# Side-chain preferences of a minibinder along a bZIP helix

An asparagine interrupts a stripe of mostly hydrophobic side chains on the helix of the target, a bZIP domain-containing protein. A 92-residue minibinder lies along this stripe and reaches the basic residues at its N-terminal end. All structures and binding outcomes described here are computational predictions, and none has been measured.

Target sequence: MNKRQRRKHRLELKVRQLESEIFVLSRENMDLYDKVMEYKTELNSLRQAQERHEAECSQNVQATNAEFSKIRYEMKRLKKPFWKR

Starting binder sequence: SLEDFLVDALFQVLSPLNPSRVRGRRLVREARANGESDDVVTAIEIATTTRVLNGARAILALSLRKLASDDPDDEEHNAEIAREIRAVLAAQ

The two are predicted to dock like this:
Amino acid sequence: MNKRQRRKHRLELKVRQLESEIFVLSRENMDLYDKVMEYKTELNSLRQAQERHEAECSQNVQATNAEFSKIRYEMKRLKKPFWKR
Amino acid sequence: SLEDFLVDALFQVLSPLNPSRVRGRRLVREARANGESDDVVTAIEIATTTRVLNGARAILALSLRKLASDDPDDEEHNAEIAREIRAVLAAQ
Repeated sequence: MNKRQRRKHRLELKVRQLESEIFVLSRENMDLYDKVMEYKTELNSLRQAQERHEAECSQNVQATNAEFSKIRYEMKRLKKPFWKR
Repeated sequence: SLEDFLVDALFQVLSPLNPSRVRGRRLVREARANGESDDVVTAIEIATTTRVLNGARAILALSLRKLASDDPDDEEHNAEIAREIRAVLAAQ
């Protein structure tokens, strides 16, 4: 083979090697993306649980404040002298 | 020759010394030293692997274009391929 033919042949062999290595790297890349999708699913579940908890806490605070307001009002009524009615 | 340049580019992109791989290994070491979670390490590995794959696929496409050329001495075609090889290597 002449010098040009040897260079072309060498490139052809390297292309076959590269195709094999690209296949391996592509599979590794897809496995990493699968891990990210698992992490995202878990984070979304935790976020939804936290949001439900925060909503429950907010509702409990509102209910407690309403009950305290009612108690303060009833205490104010009970402290009035009976002749002022 | 252009063939020799393509063979050298294939070697460089797949090398452990590829700048993307060197940077990726450094970032992983730093993330672990800082106590970062596994999801941060995985994100760095994805970024690294994706850049190497994009480079490798680009050099493969350029190699196939050169091998498919009807006129191996087409200076304009060869110059275009050489410019694209340099762009791929620079992006690593």

That asparagine, target N29, forms a hydrogen bond with binder T50. Helix 3 of the binder follows the target from Y39 back to K8, while helix 1 covers the stretch from R7 to E21. Each trial is compared with the template, the best design up to that point, which is initially the starting binder.

## Helix 3 opposite target I22

In trial 1, A56V is worth a look because it is predicted to impair binding. Binder A56 rests against target I22, whereas the valine variant cannot be placed reliably on the target. A branched side chain may be too large for this spot, although there are no new contacts to confirm it.

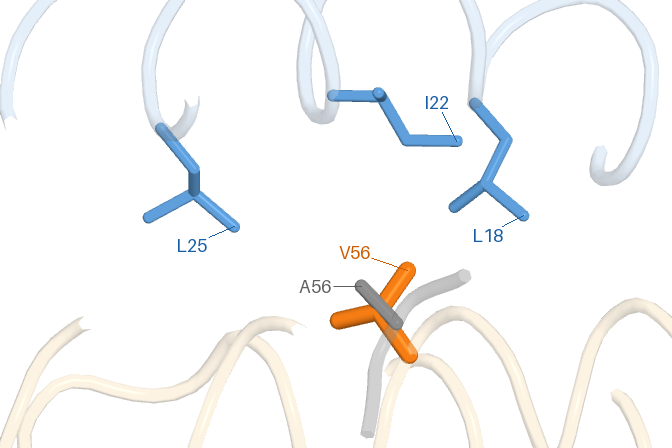
A56V beside target L18, I22 and L25, with the old side chain in gray, the new one in orange and the target residues in blue. Dashes in these pictures mark polar contacts in a single prediction; some don't hold up in repeat predictions, and the text doesn't count them.

## Helix 3 opposite target N29 to Y39

The verdict on I46F in trial 2 is improved predicted binding. Binder I46 lies against target L32, Y33 and V36, and phenylalanine keeps these partners while reaching N29. Elsewhere, packing is lost between binder D4 and target R7, binder T42 and target L32, and binder S63 and target L11. The ring plausibly fits this largely hydrophobic patch better than isoleucine does. The I46F variant becomes the template.

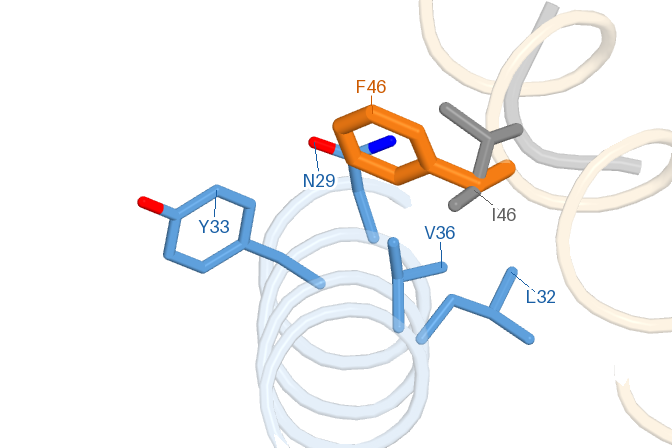
I46F with target N29, L32, Y33 and V36.

Trial 3 sets F46R against the template, and the variant is expected to bind more weakly. Arginine retains target L32 and Y33 but gives up N29 and V36. Its charged tip is probably a poor match for so nonpolar a surface.

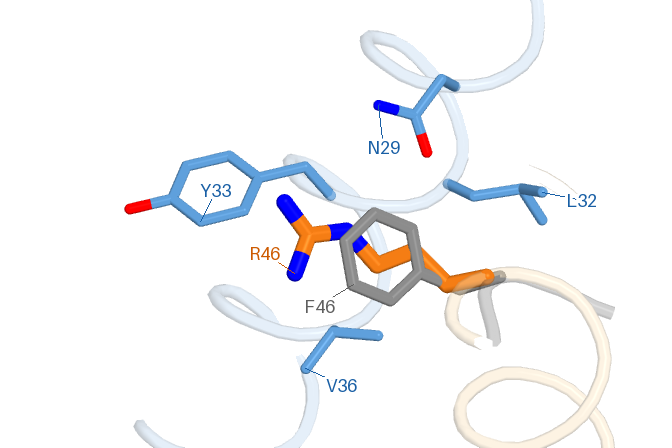
F46R opposite target N29, L32, Y33 and V36.

Bearing D38E in trial 4, the binder has essentially unchanged predicted affinity. Aspartate and glutamate both merely graze target Y39, so lengthening the acid appears to add little at this edge of the interface. The template keeps D38.

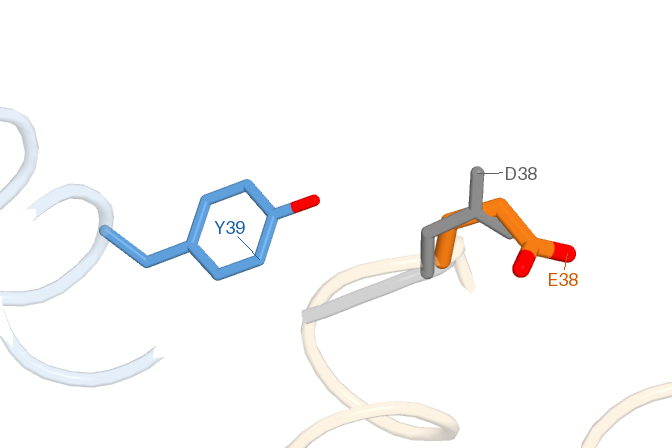
D38E near target Y39.

For F46H in trial 5, the computed effect on binding is about null, and F46 stays. Histidine touches target L32 and Y33 and loses N29 and V36, just as arginine does, yet without the penalty. Contacts alone therefore cannot explain the ranking here. A flat, mostly uncharged ring may matter more than the reach to N29.

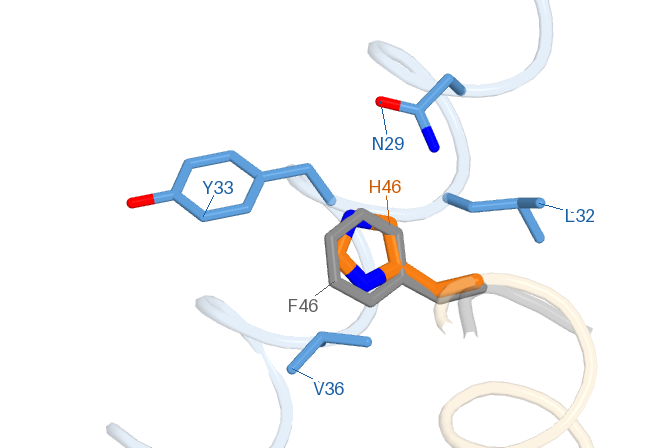
F46H beside target N29, L32, Y33 and V36.

D38M, in trial 6, is of interest because it hardly moves predicted binding. Methionine only brushes target Y39, as aspartate does, which suggests that the charge at binder position 38 is dispensable. The mutation is not carried forward.

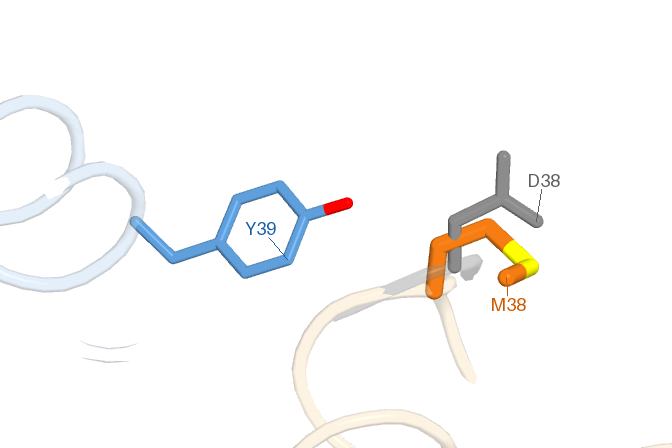
D38M next to target Y39.

The verdict on F46Y in trial 7 is roughly unchanged binding in the model. Tyrosine preserves the phenylalanine contacts with target N29, L32, Y33 and V36, so the hydroxyl seems to be accommodated. Binder T49 gains target L25, while binder L14, L53 and L60 lose target E21, I22 and L18, respectively. These shifts bring no clear net benefit, and the template retains F46.

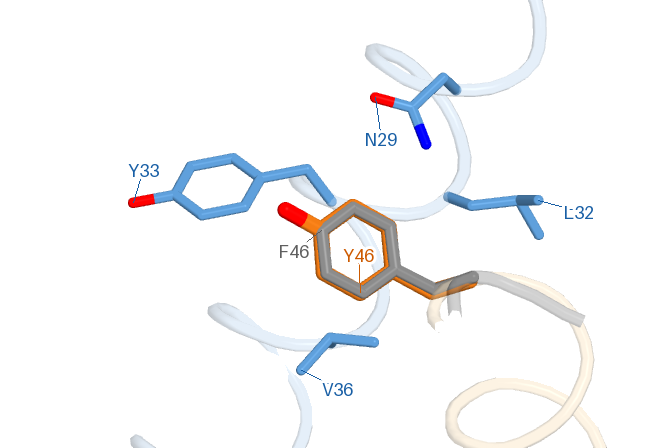
F46Y with target N29, L32, Y33 and V36.

Trial 8 compares D38W with the template, and the variant is predicted to bind more weakly. Despite its size, tryptophan makes only the same glancing contact with target Y39 as aspartate. The contacts do not explain the loss, though the tolerance of glutamate and methionine suggests that rigid bulk is the difficulty.

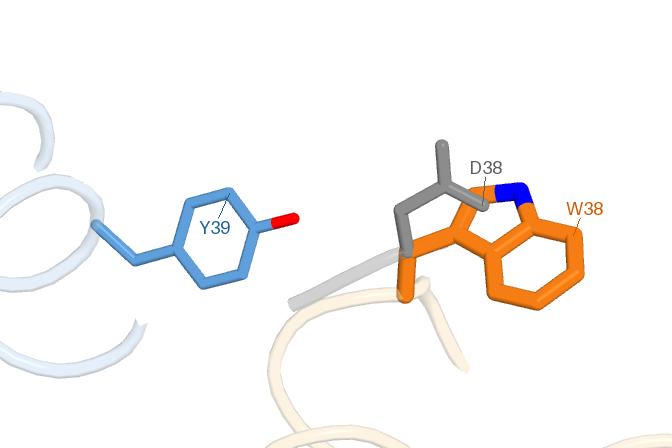
D38W beside target Y39.

## Helix 1 opposite target L18 to L25

Carrying L14F in trial 9, the binder is expected to hold the target about as strongly as before. Binder L14 meets target L18 and E21, and phenylalanine adds I22. Binder T49 and V52 also pick up target L25. More contacts evidently need not mean a better design, and the template keeps L14.

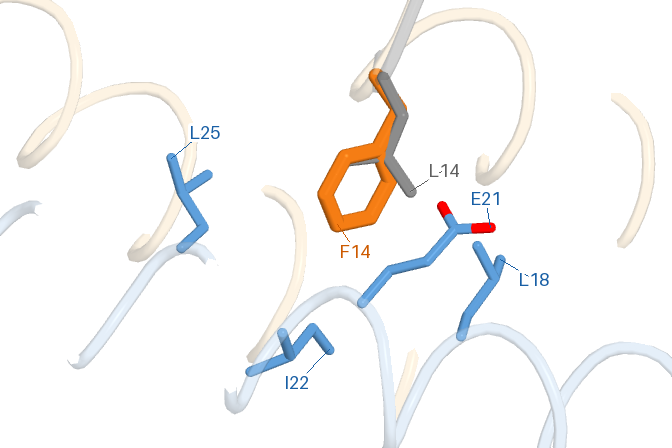
L14F with target L18, E21, I22 and L25.

## The ends and middle of helix 3

For T42Y+L67H in trial 10, the computed effect on binding is strongly unfavorable. In the template, binder T42 sits against target Y39, and binder L67 against target K8, L11 and E12. The variant has no dependable bound arrangement. Tyrosine could crowd one end of the helix, or histidine could spoil nonpolar packing at the other, but the two effects cannot be separated.

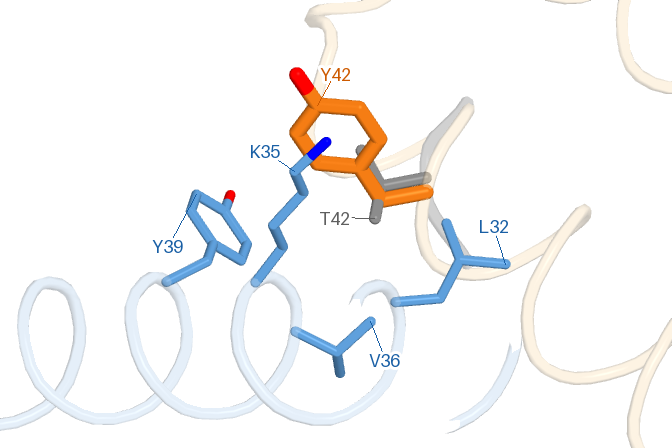
T42Y with target L32, K35, V36 and Y39.

D39A+T49A, in trial 11, deserves a look because it leaves predicted binding about where it was. Binder position 39 still touches target Y39 as alanine. Binder T49 has a hydrogen bond to target N29 in the template, whereas A49 only skims N29 and L32. Binder D4 also regains its packing against target R7. The hydrogen bond seems dispensable unless the other changes compensate, and neither mutation is kept.

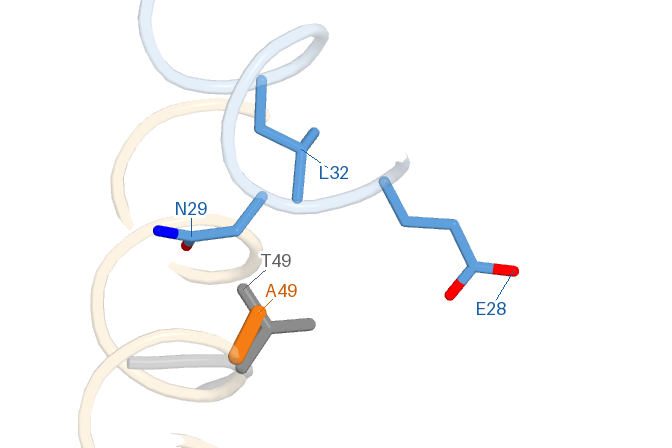
T49A near target E28, N29 and L32.

The verdict on F46T+L60Q in trial 12 is reduced predicted binding. Of the patch covered by binder F46, threonine reaches only target L32. Binder L60 spans target L18, E19 and I22, but glutamine retains only I22. Both mutations replace a hydrophobic side chain with a more polar one, and either loss of packing could be responsible.

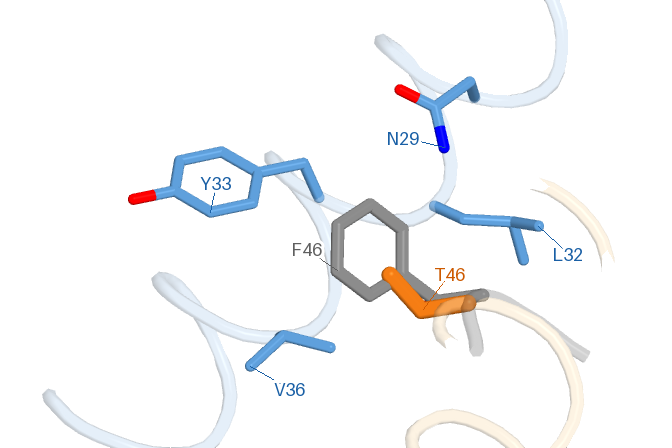
F46T opposite target N29, L32, Y33 and V36.

Trial 13 sets L53H against the template, and the variant is expected to bind far more weakly. Binder L53 nestles among target I22, L25, S26 and N29 at the center of the interface. With histidine, no trustworthy complex emerges. A rigid, polar ring probably cannot fill this site as leucine does.

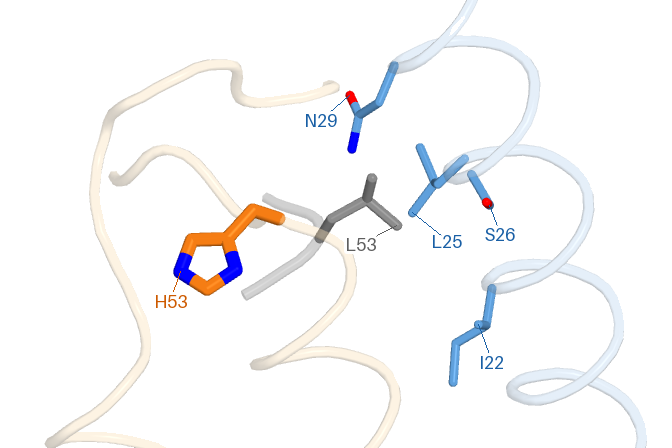
L53H with target I22, L25, S26 and N29.

## The patches around target K14 and L32

Bearing F11D+F46L in trial 14, the binder is predicted to bind more strongly. Binder F11 has no consistent target partner, whereas D11 forms a salt bridge with target K14. Binder L46 keeps target L32, Y33 and V36 but lets go of N29. The new charge pair is a plausible source of the gain, although neither mutation is tested alone. Both enter the template.

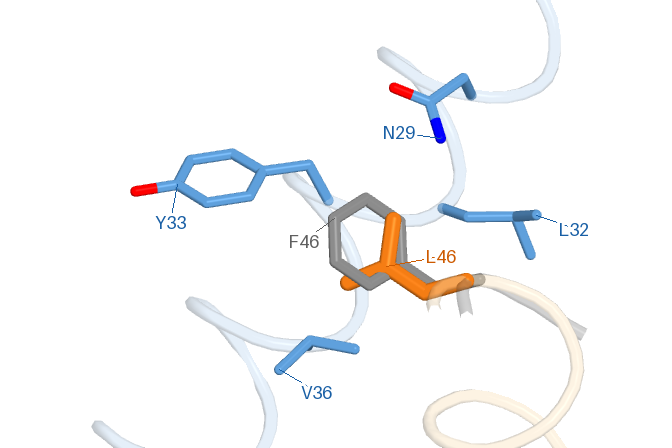
F46L beside target N29, L32, Y33 and V36.

For D38L+L46I in trial 15, the modelled effect on binding is unfavorable. Binder L38 now rests on target Y39, and I46 has the same partners as L46. Binder T42 gains target L32 and V36, while binder T49 trades its hydrogen bond to target N29 for simple packing. Isoleucine branches close to the backbone and may fit less well, consistent with trial 2, but D38L could also contribute.

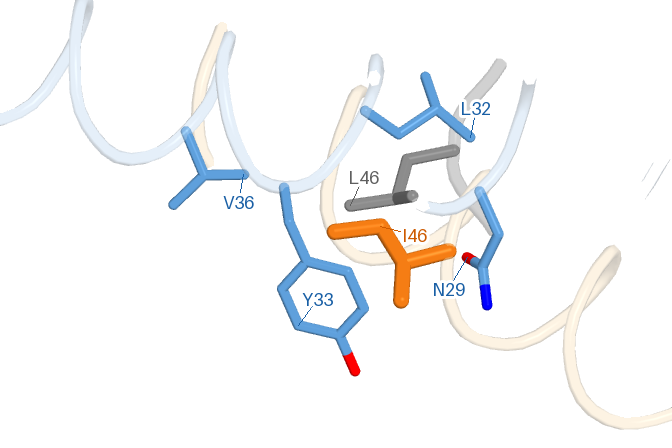
L46I with target N29, L32, Y33 and V36.

L10I, in trial 16, is worth a look because it is predicted to improve binding. Leucine and isoleucine both lie against target K14 and L18, and the only other change is that binder L60 loses target V15. The contacts do not account for the gain, which may reflect a subtle difference in shape. L10I joins the template.

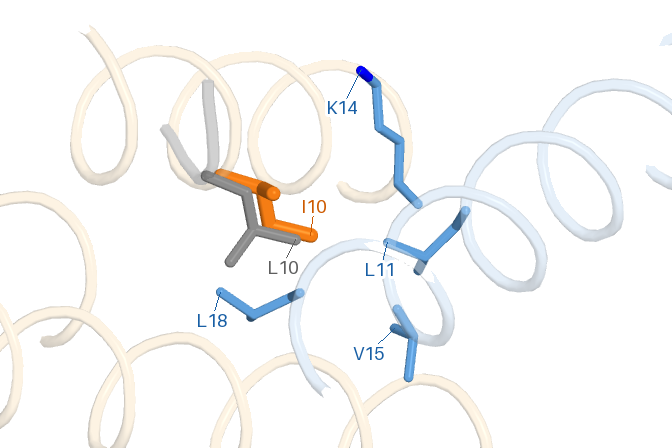
L10I opposite target L11, K14, V15 and L18.

The verdict on L46H+R57L in trial 17 is little change in predicted binding. Binder H46 keeps target L32 and Y33 but loses V36, and binder L57 touches target I22 as arginine does. Binder V52 gains target L25, while binder L53 loses target I22. Histidine again seems tolerated at position 46, and the charge at 57 may be unnecessary, although opposing effects could cancel. The template is unchanged.

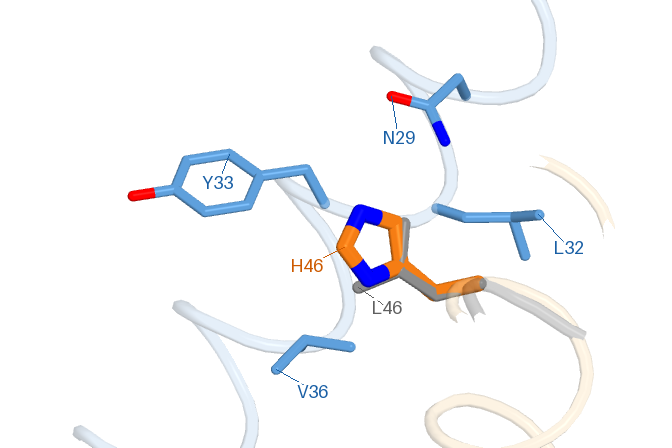
L46H beside target N29, L32, Y33 and V36.

## The whole interface

The best design is the variant from trial 16, which differs from the starting binder by L10I+F11D+I46L. Its predicted binding is far better than that of the start, and its interface is modelled with confidence.

Final binder sequence: SLEDFLVDAIDQVLSPLNPSRVRGRRLVREARANGESDDVVTAIELATTTRVLNGARAILALSLRKLASDDPDDEEHNAEIAREIRAVLAAQ

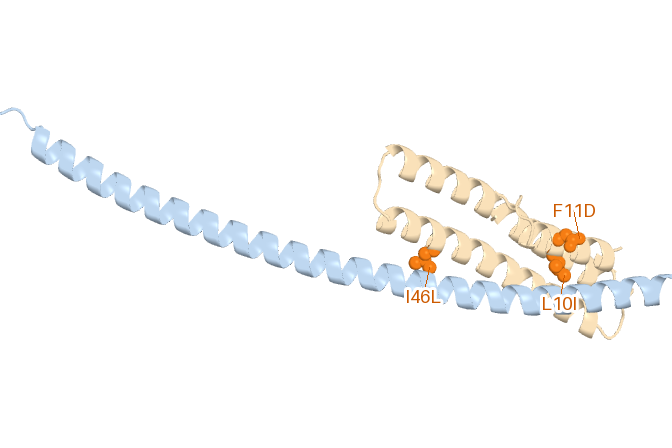
The final complex, with the target in pale blue, the binder in pale orange and the side chains that differ from the start as orange spheres.

The predictions favor a binder with a hydrophobic ridge along helix 3. At its center are leucine at position 53, set among target I22, L25, S26 and N29, and a small alanine at 56. Histidine at 53 and valine at 56 are best avoided. Binder T42, L60 and L67 also seem worth preserving, though the evidence comes only from paired mutations.

Against target L32, Y33 and V36, the predictions favor a sizeable, uncharged residue at binder position 46. Leucine serves in the best design, and phenylalanine, tyrosine and histidine perform about equally with one another. Arginine and isoleucine fare worse than phenylalanine, and threonine is suspect. At the rim, position 38 accepts aspartate, glutamate or methionine, while tryptophan is disfavored.

On helix 1, the favored design has isoleucine at position 10 against target K14 and L18, aspartate at 11 paired with target K14, and leucine at 14, where phenylalanine offers no advantage. Its other polar contacts include salt bridges from binder D4 and D73 to target R10 and R4, and the hydrogen bond from binder T50 to target N29, none of which is tested by mutation. Overall, the predictions favor closely fitted nonpolar side chains along the target's stripe, with acidic partners toward its basic end.